# Building a minibinder along the edge of the ferric uptake regulator

The surface this binder covered ran along an exposed β-strand of the target, across a neighbouring strand and onto a helix. The target was the ferric uptake regulation protein from Pseudomonadota, and the binder was a 65-residue miniprotein. Every structure and outcome here was computed, with designs judged at their predicted interfaces, and none was measured.

Target sequence: MNTLNIAFPLERSEVVSLLQHFKISPTRQRVEIAEFLFQRPQHLSAEKILDGVTRDGNRVSRATVYNTMGLFSNKGVVREVLIDRERVFYDSNPEVHQHLYNVDTGELTDVYDAEVEMIAEPELPEGLKIIDTDIVYKVTSK

Starting binder: MKLPAIEVPFKAEQENPDGRISIVDLIAELADDGSLRVVNAYERAPDEPDREPVDPEGYTLPVRR

The predicted pose of the binder on its target:
């Protein structure tokens, strides 16, 4: 699912238009979260998003951030990179599909030039449609 | 010393028999021979942030040559 051509940072009016394009009501808190996300291409955990939105002076609850990020991901505003059940990153840069995850630091970084050969689309049970995929290289610090 | 591992997360929409839509996340390990083995699977409603683990055995992914 491709987004519009995004020139970071997005201003508030551009964020509102982006959300409306993805058929998301641009409530105040959703706009505040998206403003933070679209300051630059970045990939952040929900905890880091909460911290950043709060540091910008906005009052949002943990539950609001988590629910909003689920909505954004489901609608295609951001991409999720799932490491495990409890470690999810939200990526505002739709063009990167390979990442390095450092198991010692917990940091996720983009991979632009390395690639695994394309994996054939798997045959899935009836009713299941792949909407996104990624490649995650798990690394350690030296 | 840790060896690097390559995982391939897939996100999918599932239309259930009752008409509900679910989000299914599959985490597959890429083996040295190019095969994929689903090691974790999770399911949630689209508006729900929490994922419930489900049995990965029900998913089959093709072997890459």
């Amino acid at each position: 699912m491709n987004t519009l051509n995004i020139a970071f940072p997005l201003e508030r009016s551009e964020v509102v238009s982006l959300l409306q394009h993805f058929k998301i009501s641009p409530t105040r808190q959703r706009v505040e979260i998206a403003e933070f996300l679209f300051q630059r291409p970045q990939h952040l955990s929900a905890e880091k998003i909460l911290d950043g939105v709060t540091r910008d002076g906005n009052r949002v609850s943990r539950a609001t951030v988590y629910n909003t990020m689920g909505l954004f991901s489901n609608k295609g505003v951001v991409r999720e990179v799932l490491i495990d059940r409890e470690r999810v990153f939200y990526d505002s840069n739709p063009e990167v599909h390979q990442h390095l995850y450092n198991v010692d630091t917990g940091e996720l970084t983009d991979v632009y030039d390395a690639e695994v050969e394309m994996i054939a689309e798997p045959e899935l049970p009836e009713g299941l449609k792949i909407i996104d995929t990624d490649i995650v290289y798990k690394v350690t610090s030296k | 010393m840790k060896l690097p591992a390559i995982e391939v997360p897939f996100k999918a929409e599932q239309e259930n028999p009752d008409g509900r839509i679910s989000i299914v996340d599959l985490i597959a390990e890429l083996a040295d021979d190019g095969s994929l083995r689903v090691v974790n699977a999770y399911e949630r409603a689209p508006d729900e942030p929490d994922r419930e683990p489900v049995d990965p055995e029900g998913y089959t992914l093709p072997v890459r040559r």

The binder's first strand paired with the target's backbone from G127 to K138, while its other strands and a loop faced the target's E80, L82 and Y66. A script chose the swaps, all in the binder, and applied them to the current lead, initially the starting sequence.

## The loops and the sheet

The first design combined K2R and P49Y. K2 had no steady partner, and loop residue P49 rested against the target's Y66. Introducing the pair was predicted to raise binding, and it became the current lead. R2 found no partner either, but Y49 reached the target's Y66, V88 and Y90 and made a backbone hydrogen bond to N67. The ring plausibly filled that patch better, though the swaps were not tested separately.

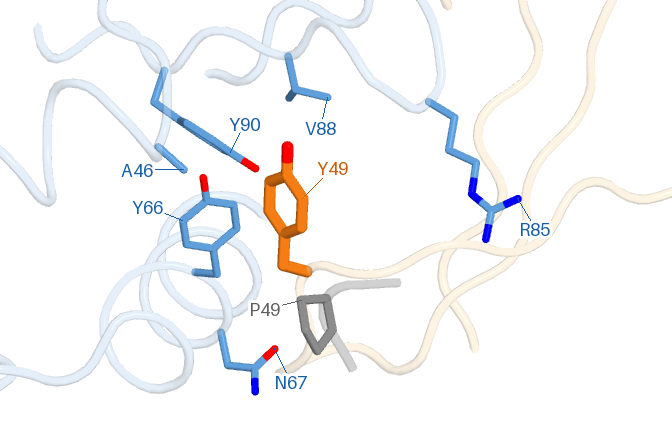
P49Y near the target's Y66, N67, V88 and Y90, with the old side chain gray, the new one orange and target residues blue. These views use one predicted model apiece and draw its polar contacts as dashes; some don't hold up in repeat predictions, and the text doesn't count them.

Next came two loop swaps, D47N and L61M. D47 leaned on the target's L71, and L61 on P122 and L124. With both, the modelled association seemed to hold, and the lead stayed. N47 only grazed L71, while methionine, another flexible hydrophobe, kept both of leucine's partners.

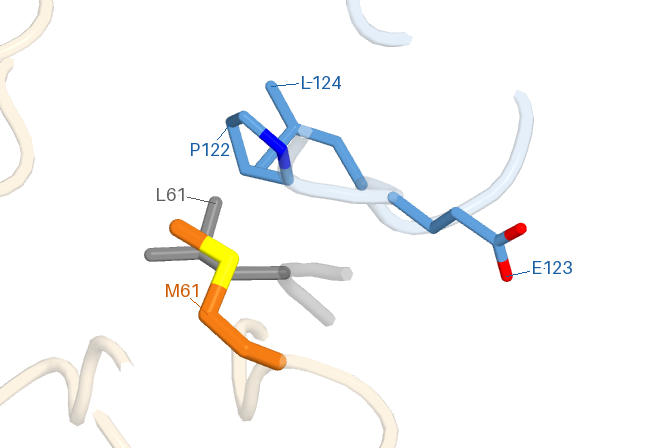
L61M beside the target's P122, E123 and L124.

P9L altered the first strand, where proline lay against the target's D134 and V136 and hydrogen-bonded to T133 and D134. This binder was a stronger predicted hit and took the lead. Leucine gave up the T133 bond but added the target's V81 and L82, suggesting that a longer side chain helped by bridging two target strands.

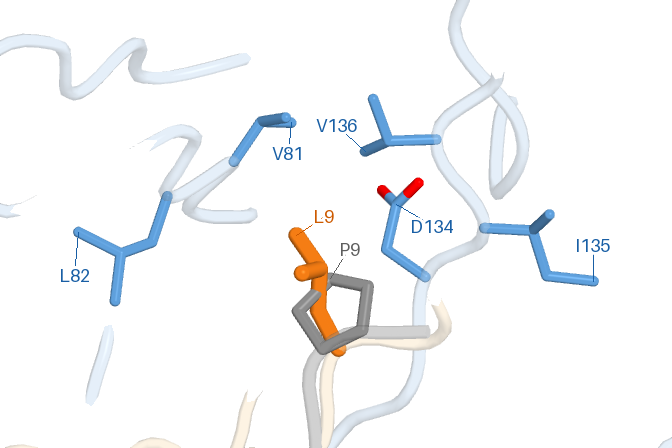
P9L among the target's V81, L82, D134 and V136.

I27V shortened a second-strand residue that touched the target's L82. The predicted outcome was no change in affinity, so it was not kept. Valine hardly reached L82, but other binder residues covered that leucine, perhaps making this contact dispensable.

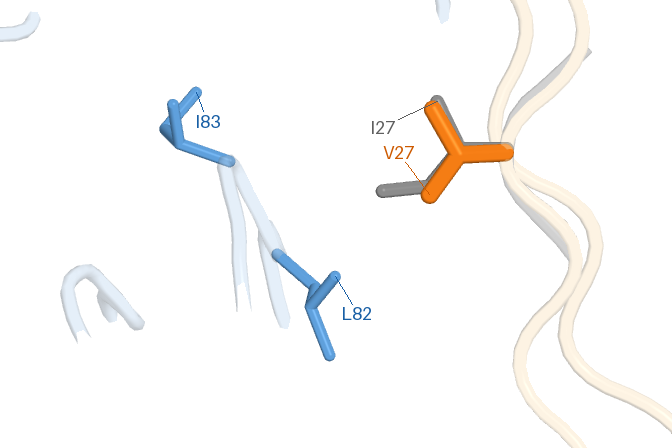
I27V next to the target's L82 and I83.

P62A replaced a loop proline lying against the target's E123. If tested, it would be expected to come out level with the lead, which stayed. Alanine made a backbone hydrogen bond with E123, apparently an even trade.

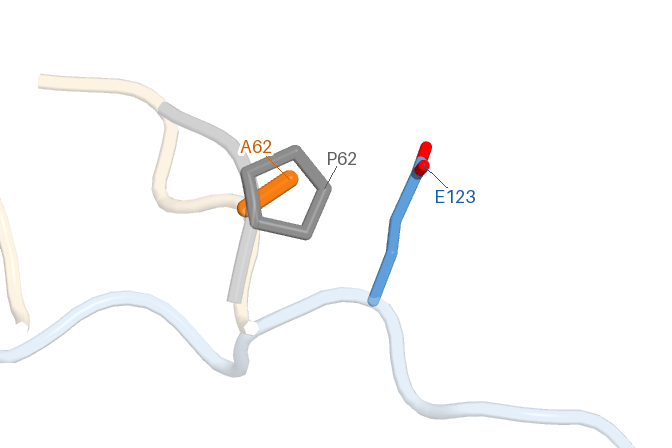
P62A beside the target's E123.

## Around the target's E80 and L82

R44K and R51N arrived together. Third-strand R44 hydrogen-bonded to the target's G70 and S73, while loop residue R51 formed a salt bridge with E80, touched L82 and made a backbone hydrogen bond to R85. Introducing these swaps was predicted to lower binding, and they were dropped. K44 turned from the helix to E80, and N51 merely brushed L82. Either loss could have mattered.

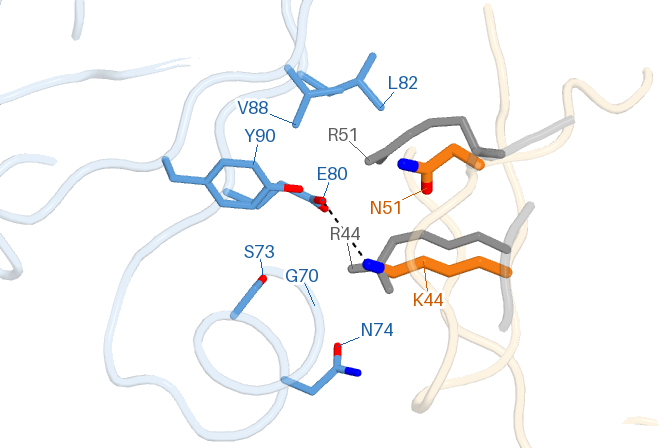
R44K and R51N with the target's G70, S73, E80 and L82.

L9P and Y49P restored two prolines. L9 had spanned the target's V81, L82, D134 and V136, and Y49 had met Y66, N67 and Y90. With both reversed, the computed association seemed to deteriorate, so the lead stood. P9 lost V81 and L82, and P49 kept only Y66, consistent with the larger side chains covering useful surface.

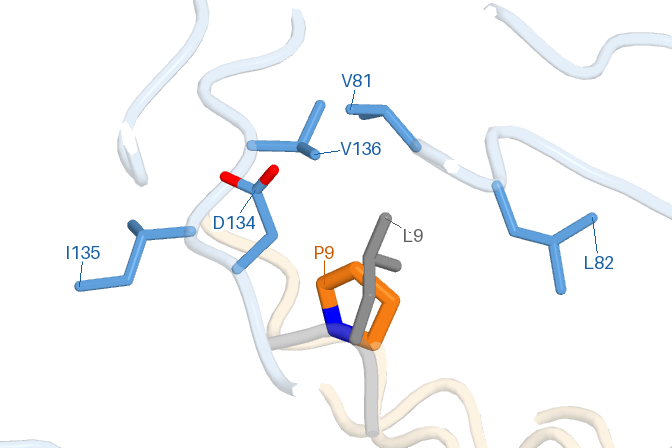
L9P among the target's V81, L82, D134 and V136.

Another design paired F10H with R51N. First-strand F10 nestled against the target's P122, I130 and T133, and R51 held E80, L82 and R85. It was a weaker predicted hit and was set aside. H10 kept those neighbours and added a hydrogen bond to T133, while N51 again lacked the salt bridge. That made position 51 a suspect, though a polar ring at 10 may also have hurt.

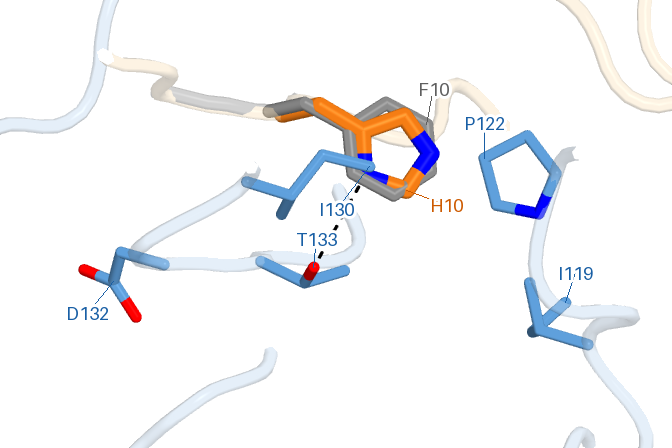
F10H near the target's P122, I130 and T133.

K11L came with G58S. First-strand K11 formed a salt bridge with the target's E80 and paired with the backbone of I131 and D132; loop residue G58 skimmed P125. The prediction was unchanged affinity, and neither was kept. L11 preserved the pairing and touched S73 and I131, while S58 had no steady contact. The binder's R44 picked up E80, possibly compensating for the missing charge.

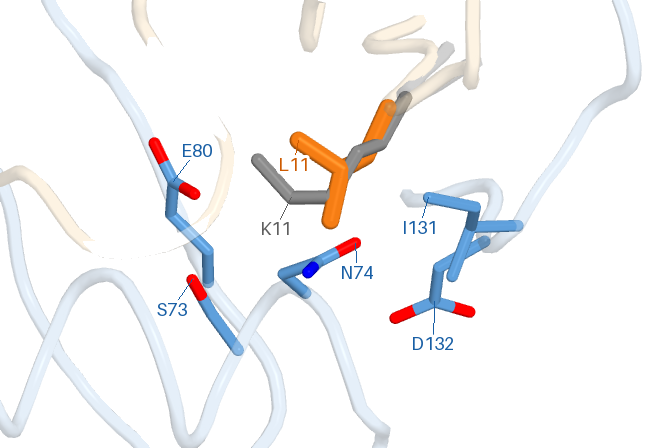
K11L with the target's S73, E80, I131 and D132.

L9H changed the leucine lying across the target's V81, L82, D134 and V136. This design was expected to finish level with the lead, and leucine stayed. Histidine kept V136 and the D134 backbone bond, and hydrogen-bonded to the backbone of L82. Reaching that second target strand, which proline had not done, seemed more important than being hydrophobic.

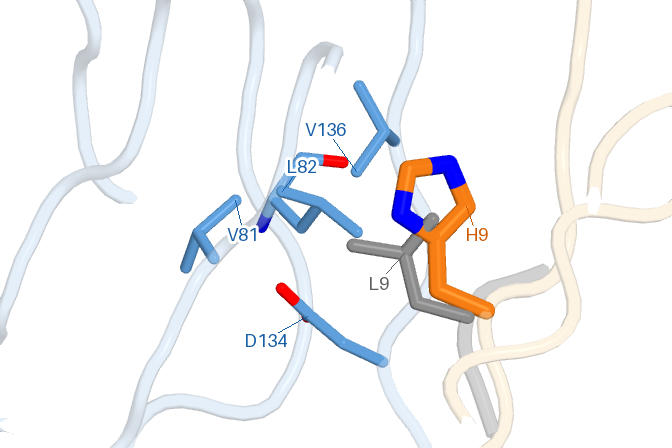
H9 in place of leucine, near the target's V81, L82, D134 and V136.

## The N-terminus and the loop at 51

M1L changed the binder's first residue, which had no steady contact. Introducing it was predicted to leave binding intact, and it was not adopted. Leucine only glanced off the target's K142, probably too little to matter.

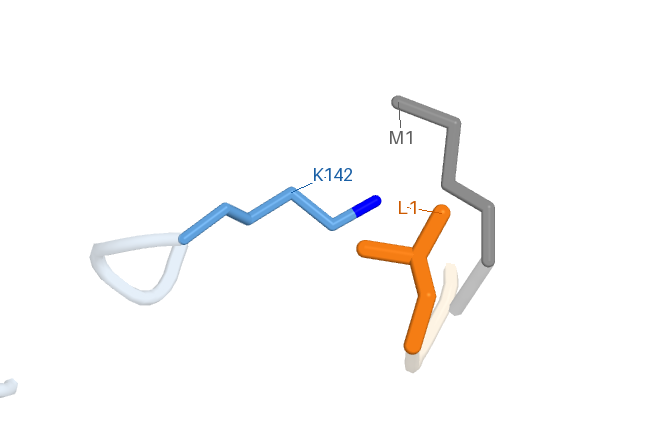
M1L near the target's K142, with the old binder laid onto the new pose.

R51Y changed only the arginine that engaged the target's E80, L82 and R85. With tyrosine there, the modelled association seemed to weaken, so arginine stayed. Y51 touched L82 and hydrogen-bonded to E80, but lost the salt bridge and the R85 bond. The binder's L9 and I27 also slipped off L82. As with asparagine, a neutral residue apparently could not replace arginine's reach and charge, even when R44 paired with E80.

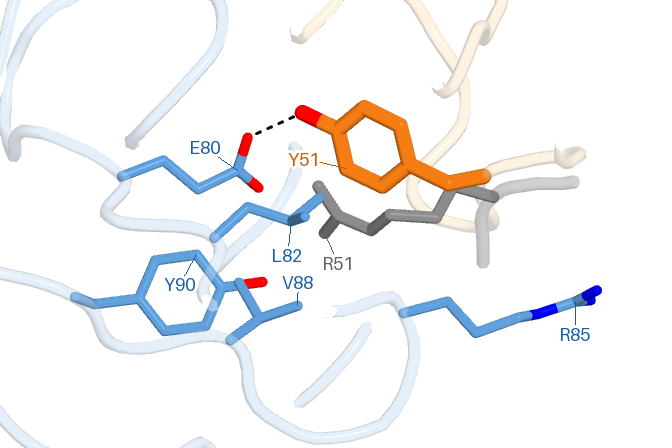
R51Y beside the target's E80, L82 and R85.

## Along the paired strands

A5G trimmed a residue whose backbone bonded to the target's K138. It gave a comparable predicted hit and was not kept. Glycine made the same bond, so the methyl group seemed unimportant.

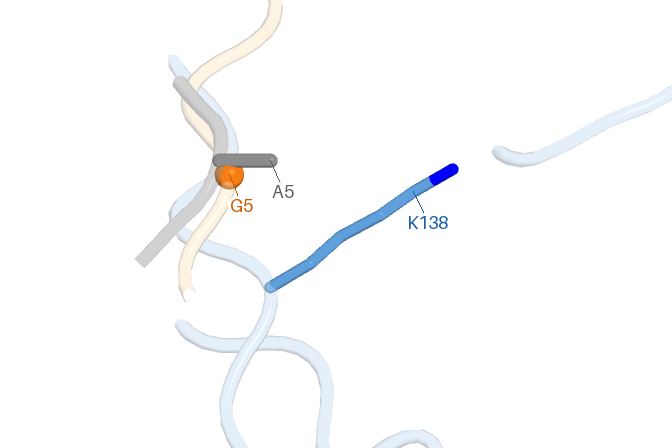
A5G opposite the target's K138.

P4L replaced a first-strand proline that touched the target's V139. The predicted outcome was a gain of affinity, making this the current lead. Leucine contacted the target's V103, V139 and T140 and formed a backbone hydrogen bond with K138. The binder's R2 now paired with T140, and M1 and L3 settled against V139 and Y137. Proline lacks a backbone NH, so replacing it probably let the strands zip further together.

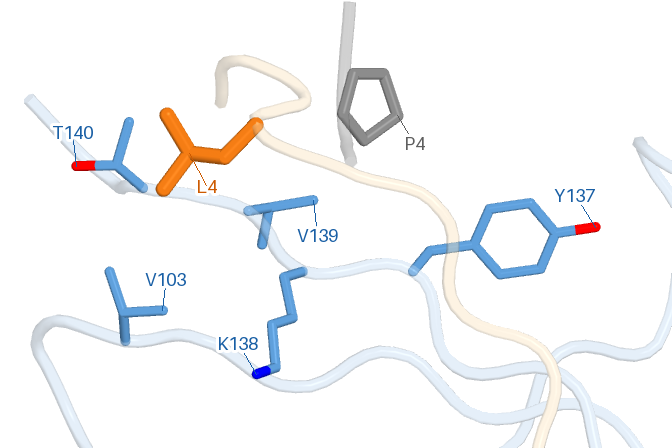
P4L among the target's V103, K138, V139 and T140.

E7D and K11R both preserved charge. E7 had a salt bridge with the target's K138, and K11 had one with E80. If tested, the pair should tie with the lead by prediction, so it was left out. Both bridges survived, which likely explained the tie, and R11 added a hydrogen bond to the target's S73.

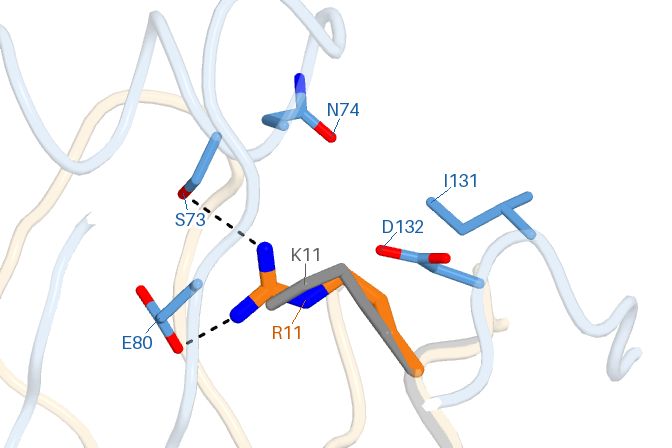
K11R with the target's S73, E80, I131 and D132.

M1Q was then paired with K11R. M1 now lay on the target's L100 and V139, and K11 held E80. Introducing both was predicted to preserve binding, and the lead stayed. Q1 exchanged L100 for a hydrogen bond to the target's N102, while R11 exchanged E80 for bonds to S73. These trades may have balanced.

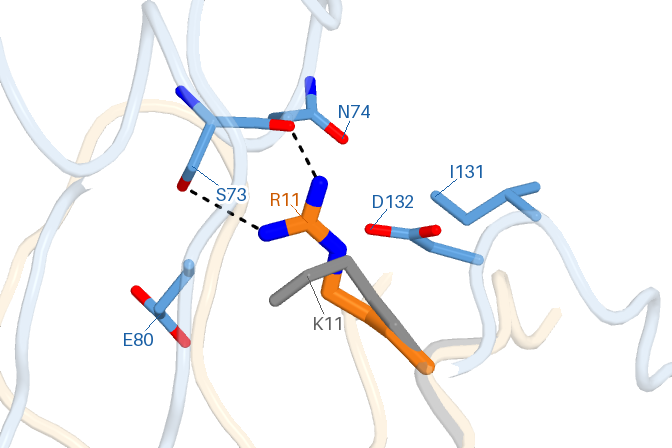
K11R near the target's S73, N74 and E80.

A31Q altered a second-strand residue with no steady target contact. With it, the computed association seemed steady, and alanine was retained. Glutamine found no partner either, so this position probably lay outside the interface.

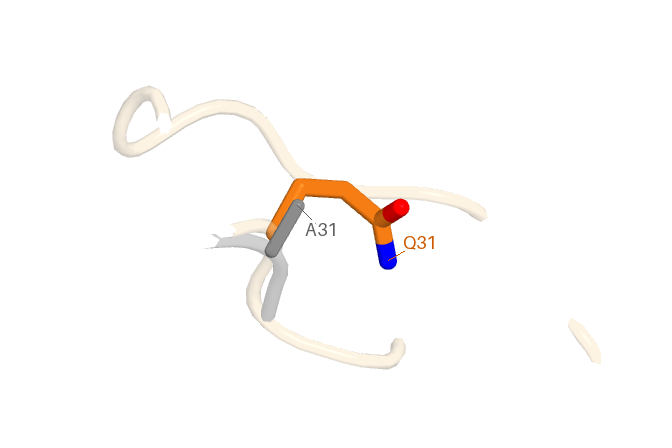
A31Q, with no target residue close enough to draw.

K11R also appeared with E13D. K11 bridged to the target's E80, while E13 paired with K129's backbone and touched I131. This was another comparable predicted hit and was not adopted. R11 and D13 kept those contacts, as might be expected of conservative swaps.

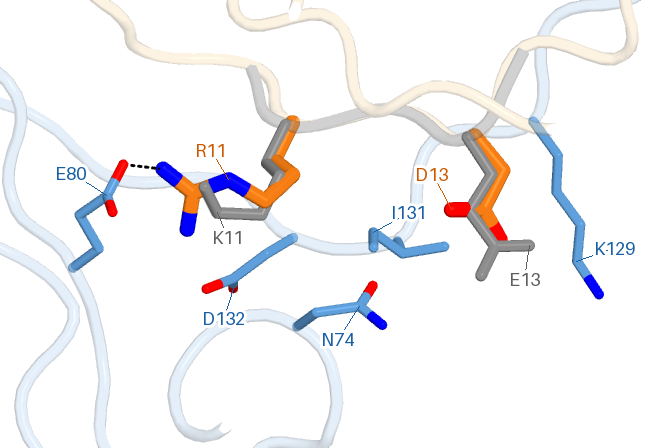
K11R and E13D with the target's E80, K129, I131 and D132.

## The whole interface

The best design carried K2R, P4L, P9L and P49Y. Its predicted binding was far better than the starting binder's, and its interface was modelled with confidence.

Final binder: MRLLAIEVLFKAEQENPDGRISIVDLIAELADDGSLRVVNAYERAPDEYDREPVDPEGYTLPVRR

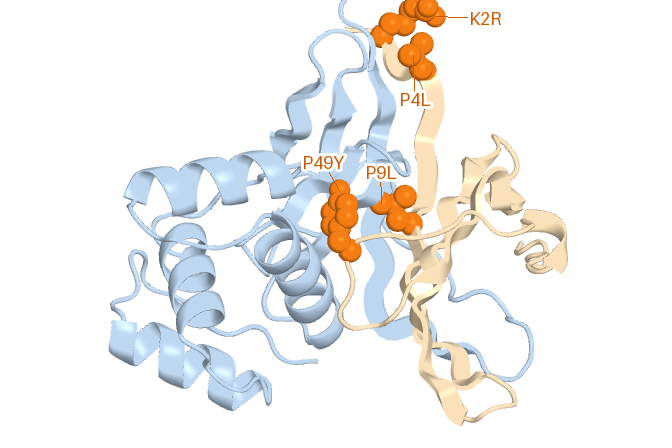
The final complex, with the target pale blue, the binder pale orange and side chains that differ from the start as orange spheres.

The predictions favored a long binder strand paired with the target from G127 to T140. Leucine at binder position 4 extended that pairing, and leucine or histidine at 9 reached across to the target's L82. Arginine at 51, facing the target's E80, had the best support among the charges. Tyrosine at 49, F10 and R44 looked worth keeping, though each was changed only alongside another swap. Binder positions 1, 5, 11, 27, 31 and 62 tolerated the replacements tried. The models argued against proline at 4 or 9, and against neutral replacements for R51.